Minibinder variants against deoxynucleotide monophosphate kinase

A loop arginine of deoxynucleotide monophosphate kinase stood out at the modelled binding site, where it met both the N-terminal loop and the third helix of a 63-residue minibinder. All structures and outcomes described here were computed predictions, and none came from an experiment.

Target sequence: MLIDIHSDDPGCITAVPTELHALGAAIGKYEPANDNLPPVVAFTGQAGSGKSTATRYLVEQHGYTLVKFAGPLKDMMRLIGLTEEEIEGSLKEKACTLLQGKTPRHAMQTLGTEWGRNCIGDGFWINLWRERAVDILAQAGRVVVDDCRFPNEAQAIRRLGGDIYKLVGRGGIPGHHESERGCGDEDLVIANDNAPEALFGKVDEALRRYG

Starting binder: MQVDQGNIGSIVAEAKKRATPEQAAKLAARSQEELESMVKDNFDGDEEDWSIEEAAELFLKNL

The predicted pose of the binder on its target:
């Protein structure tokens, strides 16, 4: 009970005044009327652990919007005309005429570090992620992230009230357990060792524990 | 393998072992933190099935 405007007083209960709701939205601190779901969810875990599957479930069944930390960098590459095969696929390693003989991987590496972090600022890429996330949250949306890998990314998620769920029991390379540690402390661990429907049920259970 | 806080230092160490003299000069010109940041951007959050050795080779190729 944050404010007595939720008491049985007719002015507080039935009319948390329309102006107060509008003001809350206008000043940028938005919480949905039925706040049973986390505003931000991150899935972490080893390669092949089912992060994309769990992400799709949140998008399709709970209306979440996927916002990746790598998204702005890759959108810049798309804007200059690189194809998905050059950005995500096997052409990422091939010399590219558009890039004056450099590879797409080289271009993304130098854009991310030498320009983004060194020239603009250490938090630049995370700030871009946060600006998109905040815009979605301000419109009563919710955000899911499937590429949280580093402690500063985890921190950005938690500052928006987000939960981090680690997927285990699928994927990974034997003998590389340290390399698959993820981005830091998680709020829950979800075993993905059965059919997708079992994963979705466990995701729903994690969502219910929020709050 | 997904590049993260747990393996990024190992990838840089492997790159130093494999570097040609030209690549070694480029590595030596940078701090450890900068090298790790470059590896982070080289492997930009996609799930990739690379070993540490393969990731180091790709990092070196793209210096």
């Amino acid at each position: 009970m944050l404010i007595d405007i939720h008491s049985d007083d007719p002015g507080c209960i039935t009319a948390v005044p329309t102006e107060l709701h509008a003001l809350g939205a206008a000043i940028g601190k938005y919480e949905p009327a039925n706040d049973n779901l986390p505003p931000v969810v991150a899935f972490t875990g080893q390669a092949g652990s089912g992060k994309s599957t769990a992400t799709r479930y949140l998008v399709e069944q709970h209306g979440y919007t996927l916002v990746k930390f790598a998204g702005p960098l890759k959108d810049m590459m798309r804007l200059i005309g690189l194809t998905e095969e050059e950005i995500e696929g096997s052409l990422k390693e091939k010399a590219c005429t558009l890039l004056q003989g450099k590879t797409p991987r080289h271009a993304m590496q130098t854009l991310g570090t030498e320009w983004g972090r060194n020239c603009i600022g250490d938090g630049f890429w995370i700030n871009l992620w946060r600006e998109r996330a905040v815009d979605i949250l301000a419109q009563a949306g919710r955000v899911v992230v499937d590429d949280c890998r580093f402690p500063n990314e985890a921190q950005a998620i938690r500052r928006l009230g987000g939960d981090i769920y680690k997927l285990v029991g699928r994927g990974g390379i034997p003998g590389h357990h340290e390399s698959e540690r993820g981005c830091g402390d998680e709020d829950l661990v979800i075993a993905n060792d059965n059919a997708p429907e079992a994963l979705f049920g466990k995701v729903d259970e994690a969502l219910r524990r929020y709050g | 393998m997904q590049v993260d806080q747990g393996n990024i230092g190992s990838i840089v160490a492997e790159a130093k072992k494999r570097a040609t003299p030209e690549q070694a000069a480029k590595l030596a010109a940078r701090s450890q933190e900068e090298l790790e940041s470059m590896v982070k951007d080289n492997f930009d959050g996609d799930e990739e099935d690379w070993s540490i050795e393969e990731a180091a080779e790709l990092f070196l190729k793209n210096l």

That arginine was R149. The binder's third helix also lay along a helical stretch of the target bearing R105, Q109, T113 and R117, and the acidic loop after it faced target lysines K51, K74 and K92. Each step made one or more swaps in the parent, meaning the best design up to that point.

Step 1, D41→F, was far inferior to the starting design by the score. In the third helix, D41 had formed a salt bridge with target R117 and hydrogen bonds to the side chain and backbone of T113. A phenyl ring can supply neither, which may have mattered in this parent, but the variant could not be placed reliably on the target.

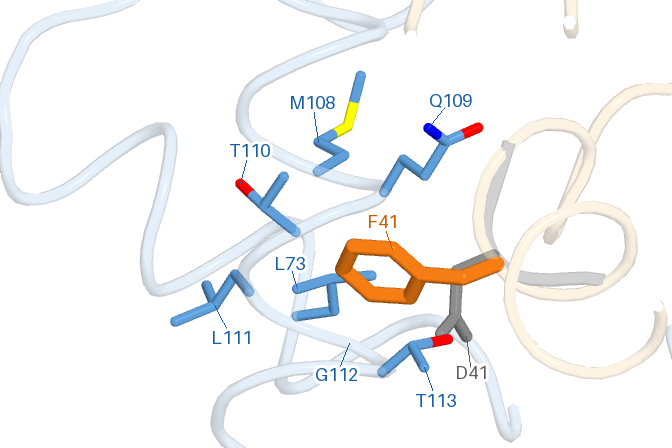
D41→F overlaid on the parent's pose near target L73, Q109 and T113, with the old side chain gray, the new one orange and target residues blue. These views use one predicted model apiece and draw its polar contacts as dashes; the text goes by what most predictions agree on, which may be fewer bonds.

In step 2, D4→V weakened predicted binding. The aspartate, in the N-terminal loop, had rested against target R149 and hydrogen-bonded to the backbone of G182. Valine has no polar side chain to do this, a plausible cost, although the variant's pose was too uncertain to confirm it.

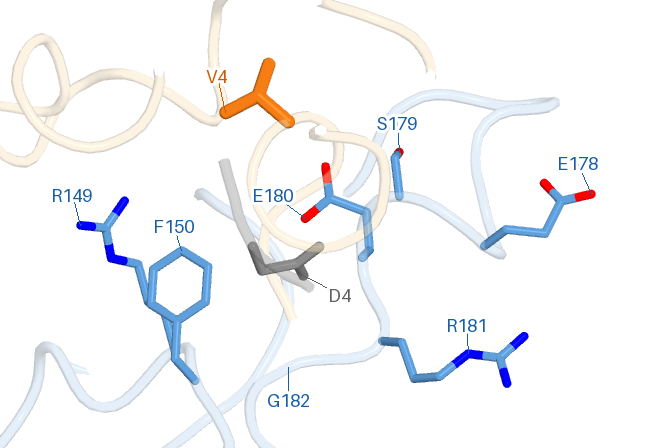
D4→V overlaid on the parent's pose, beside target R149 and G182.

Step 3 tried D44→I, and predicted binding became much stronger. This loop position gave up salt bridges with target K74 and K92 and settled against A70 and L73, suggesting that a nonpolar patch among the lysines was worth more than the charge pairs. Nearby, binder G45 gained a backbone hydrogen bond to target K74, and binder D46 paired with R105. The swap was carried forward.

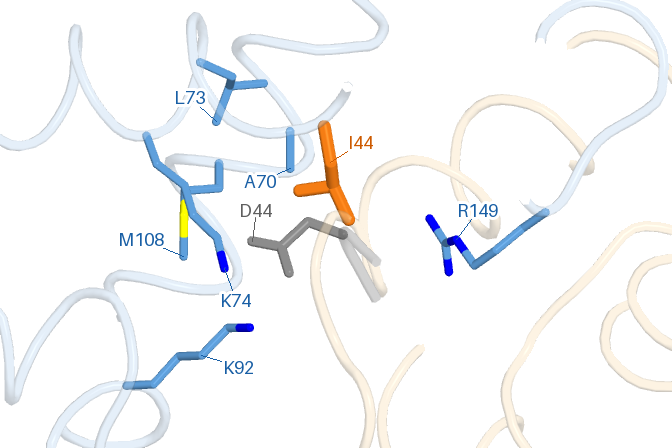
D44→I with target A70, L73, K74 and K92.

With D46→F, step 4 came out far inferior to the new parent by the score. The loop aspartate had bridged to target K92 and R105, whereas the ring lay against these residues, K74 and M108 without balancing any charge. This basic spot appeared to need an acid more than added packing.

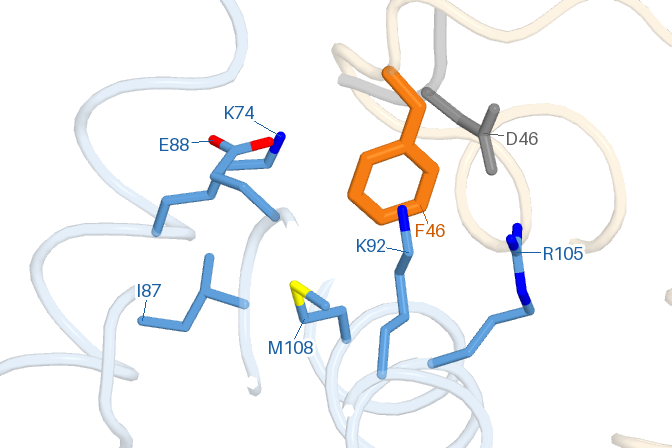
D46→F among target K74, K92, R105 and M108.

Step 5 made the swap F43→V, which left predicted binding much weaker. At the end of the third helix, F43 had engaged target R149 only through its backbone, and valine merely grazed R105 and R149. That small difference hardly explained so large a drop, though the ring may have supported the binder's own shape.

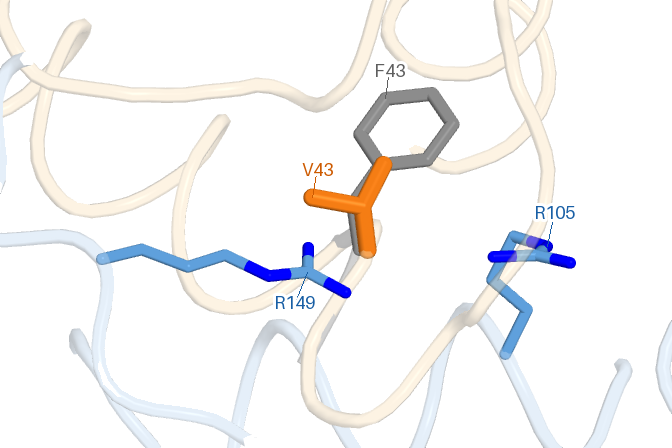
F43→V near target R105 and R149.

Step 6 combined K40→Y/L58→S and was superior by the score. In the third helix, K40 had held a positive charge close to target R117. Tyrosine removed that repulsion, kept contact with F150, lay against L2 and R117 and hydrogen-bonded to E153. In the binder's fourth helix, serine gave up most of the leucine's contact with target R105. The tyrosine seemed the likelier contributor, but neither swap was tested alone. Both joined I44 in the parent.

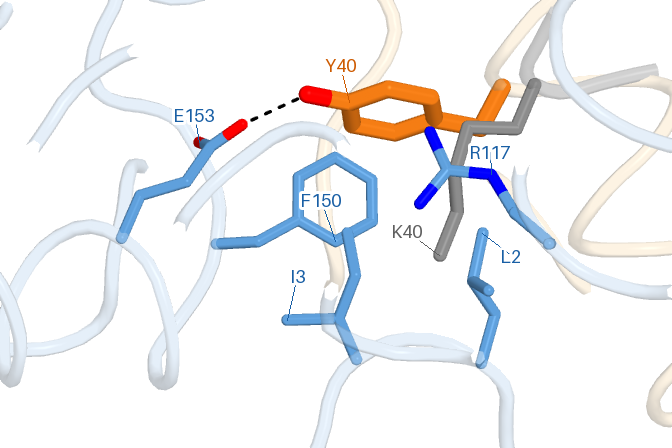
K40→Y with target L2, R117, F150 and E153.

After N42→L in step 7, predicted binding was much weaker. Like the asparagine, leucine sat against target R105 and Q109 and made a backbone hydrogen bond to R105, so the local contacts offered no explanation. Farther away, binder R30 lost its salt bridge to target E114 and binder N62 its hydrogen bond to T103, possibly reflecting a shifted fit.

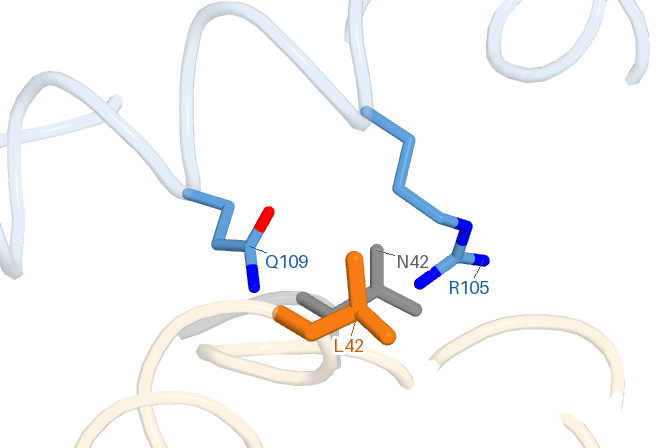
N42→L beside target R105 and Q109.

Step 8, E33→D, left the score about level. The glutamate in the third helix had reached the backbone of target M1, while the shorter aspartate found no lasting partner. That contact was probably worth little, and the parent was retained.

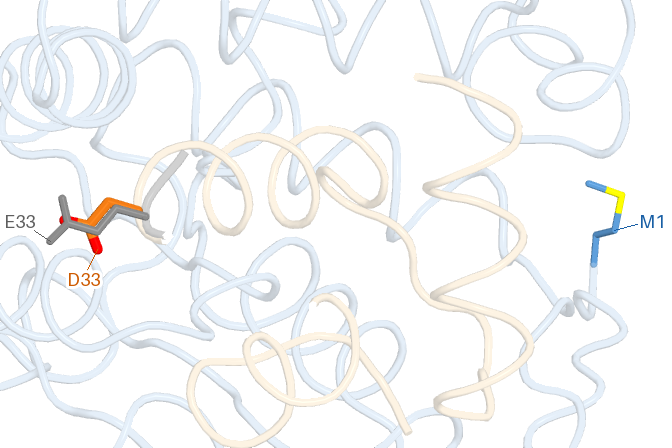
E33→D near target M1.

In step 9, E33→K/M38→F made no clear difference to predicted binding. Lysine exchanged the contact with target M1 for a salt bridge to D122. Further along the same helix, phenylalanine kept the methionine's contacts with target Q109 and T113 and added T110 and E114. Losses elsewhere, including the bond from binder G45 to target K74, may have offset these gains. Neither swap was kept.

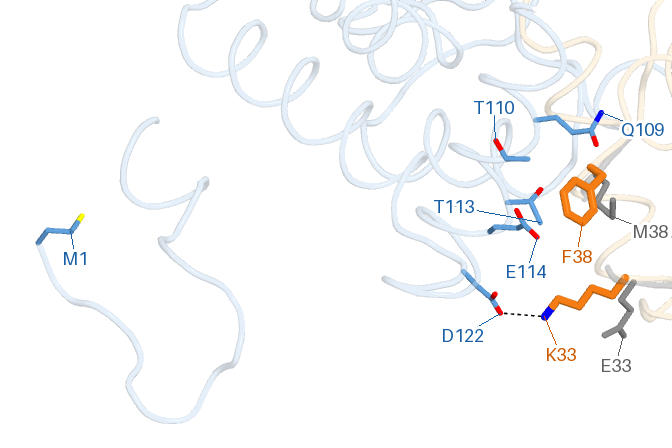
E33→K/M38→F with target M1, Q109, T113, E114 and D122.

Step 10 paired D4→S/D46→Y and proved far inferior by the score. In the parent, D4 had hydrogen-bonded to the backbone of target R181 and G182, and D46 had paired with K92 and R105. No dependable pose emerged for the variant. The result agreed with the earlier swaps of these aspartates, but the cost could not be divided between them.

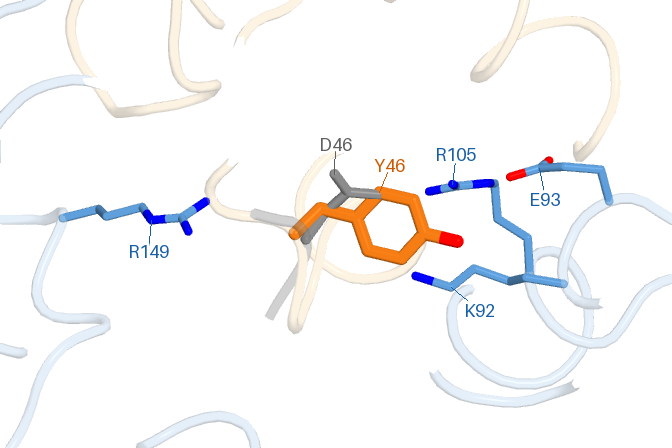
D46→Y overlaid on the parent's pose, near target K92, R105 and R149.

D41→T, in step 11, greatly weakened predicted binding. Threonine still hydrogen-bonded to target T113 and added a bond to the backbone of Q109, but it lost the T113 backbone bond and the R117 salt bridge. It was probably too small to make up for those through packing.

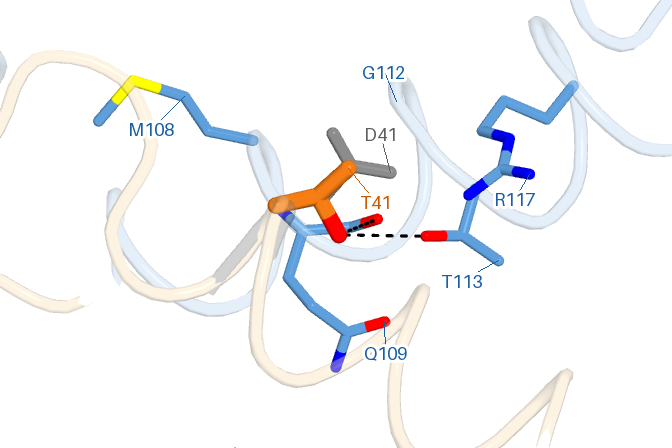
D41→T with target Q109, G112, T113 and R117.

Step 12 introduced I44→R, which was inferior by the score. Arginine still lay against target A70 and L73 and reached W125, but it lost the isoleucine's contact with M108 and brought a positive charge near R117. With aspartate also ranking below isoleucine, the patch seemed to favor an uncharged, nonpolar side chain.

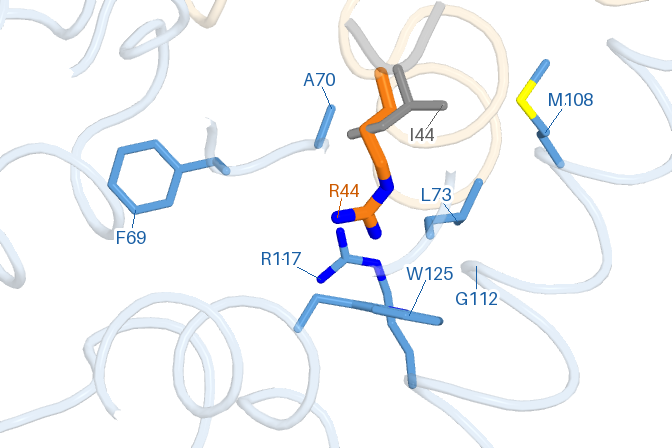
I44→R among target A70, L73, M108, R117 and W125.

For Q2→A/G45→E, step 13, predicted binding was much weaker. Alanine lost the glutamine's hydrogen bonds to target K51 and E180 and only brushed A47. The new loop glutamate formed salt bridges with target K68 and K74 but also approached the acidic E88, D146 and D147. A looser N-terminus, charge repulsion or the loss of glycine's flexibility could each have contributed.

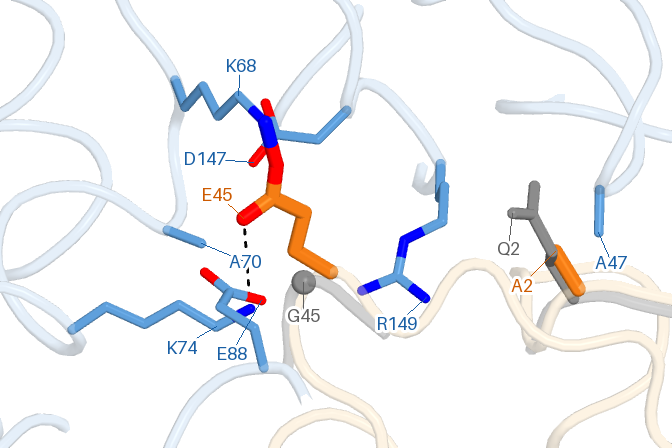
Q2→A/G45→E with target A47, K68, K74, E88 and D147.

Step 14, D4→N/N42→H, gave a design far inferior by the score. Asparagine stayed against target R149 and G182 but lacked the aspartate's hydrogen bonds to the R181 and G182 backbone. Histidine kept the same contacts with target R105 and Q109 as N42. The clearer loss was at position 4, yet step 7 had shown that a swap at 42 could be costly with its contacts intact, so neither could be singled out.

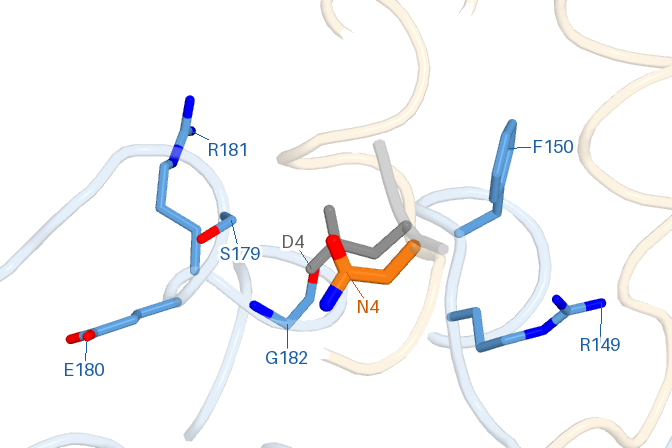
D4→N beside target R149, E180, R181 and G182.

Step 15 applied D41→F to the current parent, and predicted binding was stronger. The ring gave up the hydrogen bonds to target T113 and the salt bridge to R117. It packed against both residues instead, stayed on Q109 and G112, and reached the hydrophobic L73 and W125. This was the swap that had fared so poorly in step 1, but the parent now carried Y40, I44 and S58. Since I44 also touched target L73, it may have formed a shared nonpolar surface with the ring, although no variant isolated that link. The swap was kept.

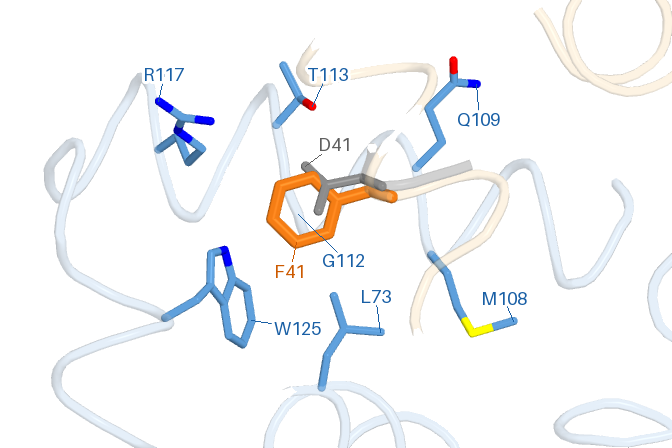
D41→F among target L73, Q109, G112, T113, R117 and W125.

The best design overall carried K40→Y/D41→F/D44→I/L58→S. It was far superior to the start by the score, and its interface was predicted with confidence.

Final binder: MQVDQGNIGSIVAEAKKRATPEQAAKLAARSQEELESMVYFNFIGDEEDWSIEEAAESFLKNL

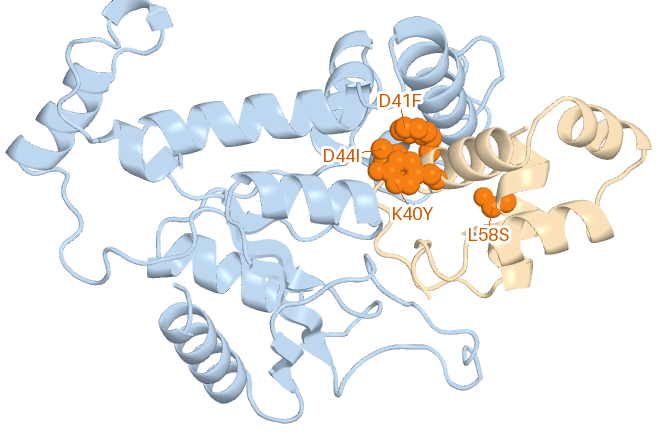
The whole final complex, with the target pale blue, the binder pale orange and the side chains that differ from the start as orange spheres.

Taken together, the predictions favored a nonpolar center with polar anchors around it. Binder position 44 did best with isoleucine on target A70, L73 and M108. Position 41 favored an aromatic ring reaching L73 and W125, but only once the other retained swaps were present, and aspartate was much preferred in the starting design. Tyrosine at 40 fitted against target F150 and E153, though its benefit was seen only together with S58. Position 33 appeared tolerant of either charge.

Around that center, the predictions favored keeping binder D4 against the target loop at R181 and G182, D46 between target K92 and R105, and N42 and F43 at the end of the third helix. They argued against replacing either of those aspartates with a hydrophobic residue, putting a charge at 44, using threonine at 41, or trading Q2 and G45 together for alanine and glutamate.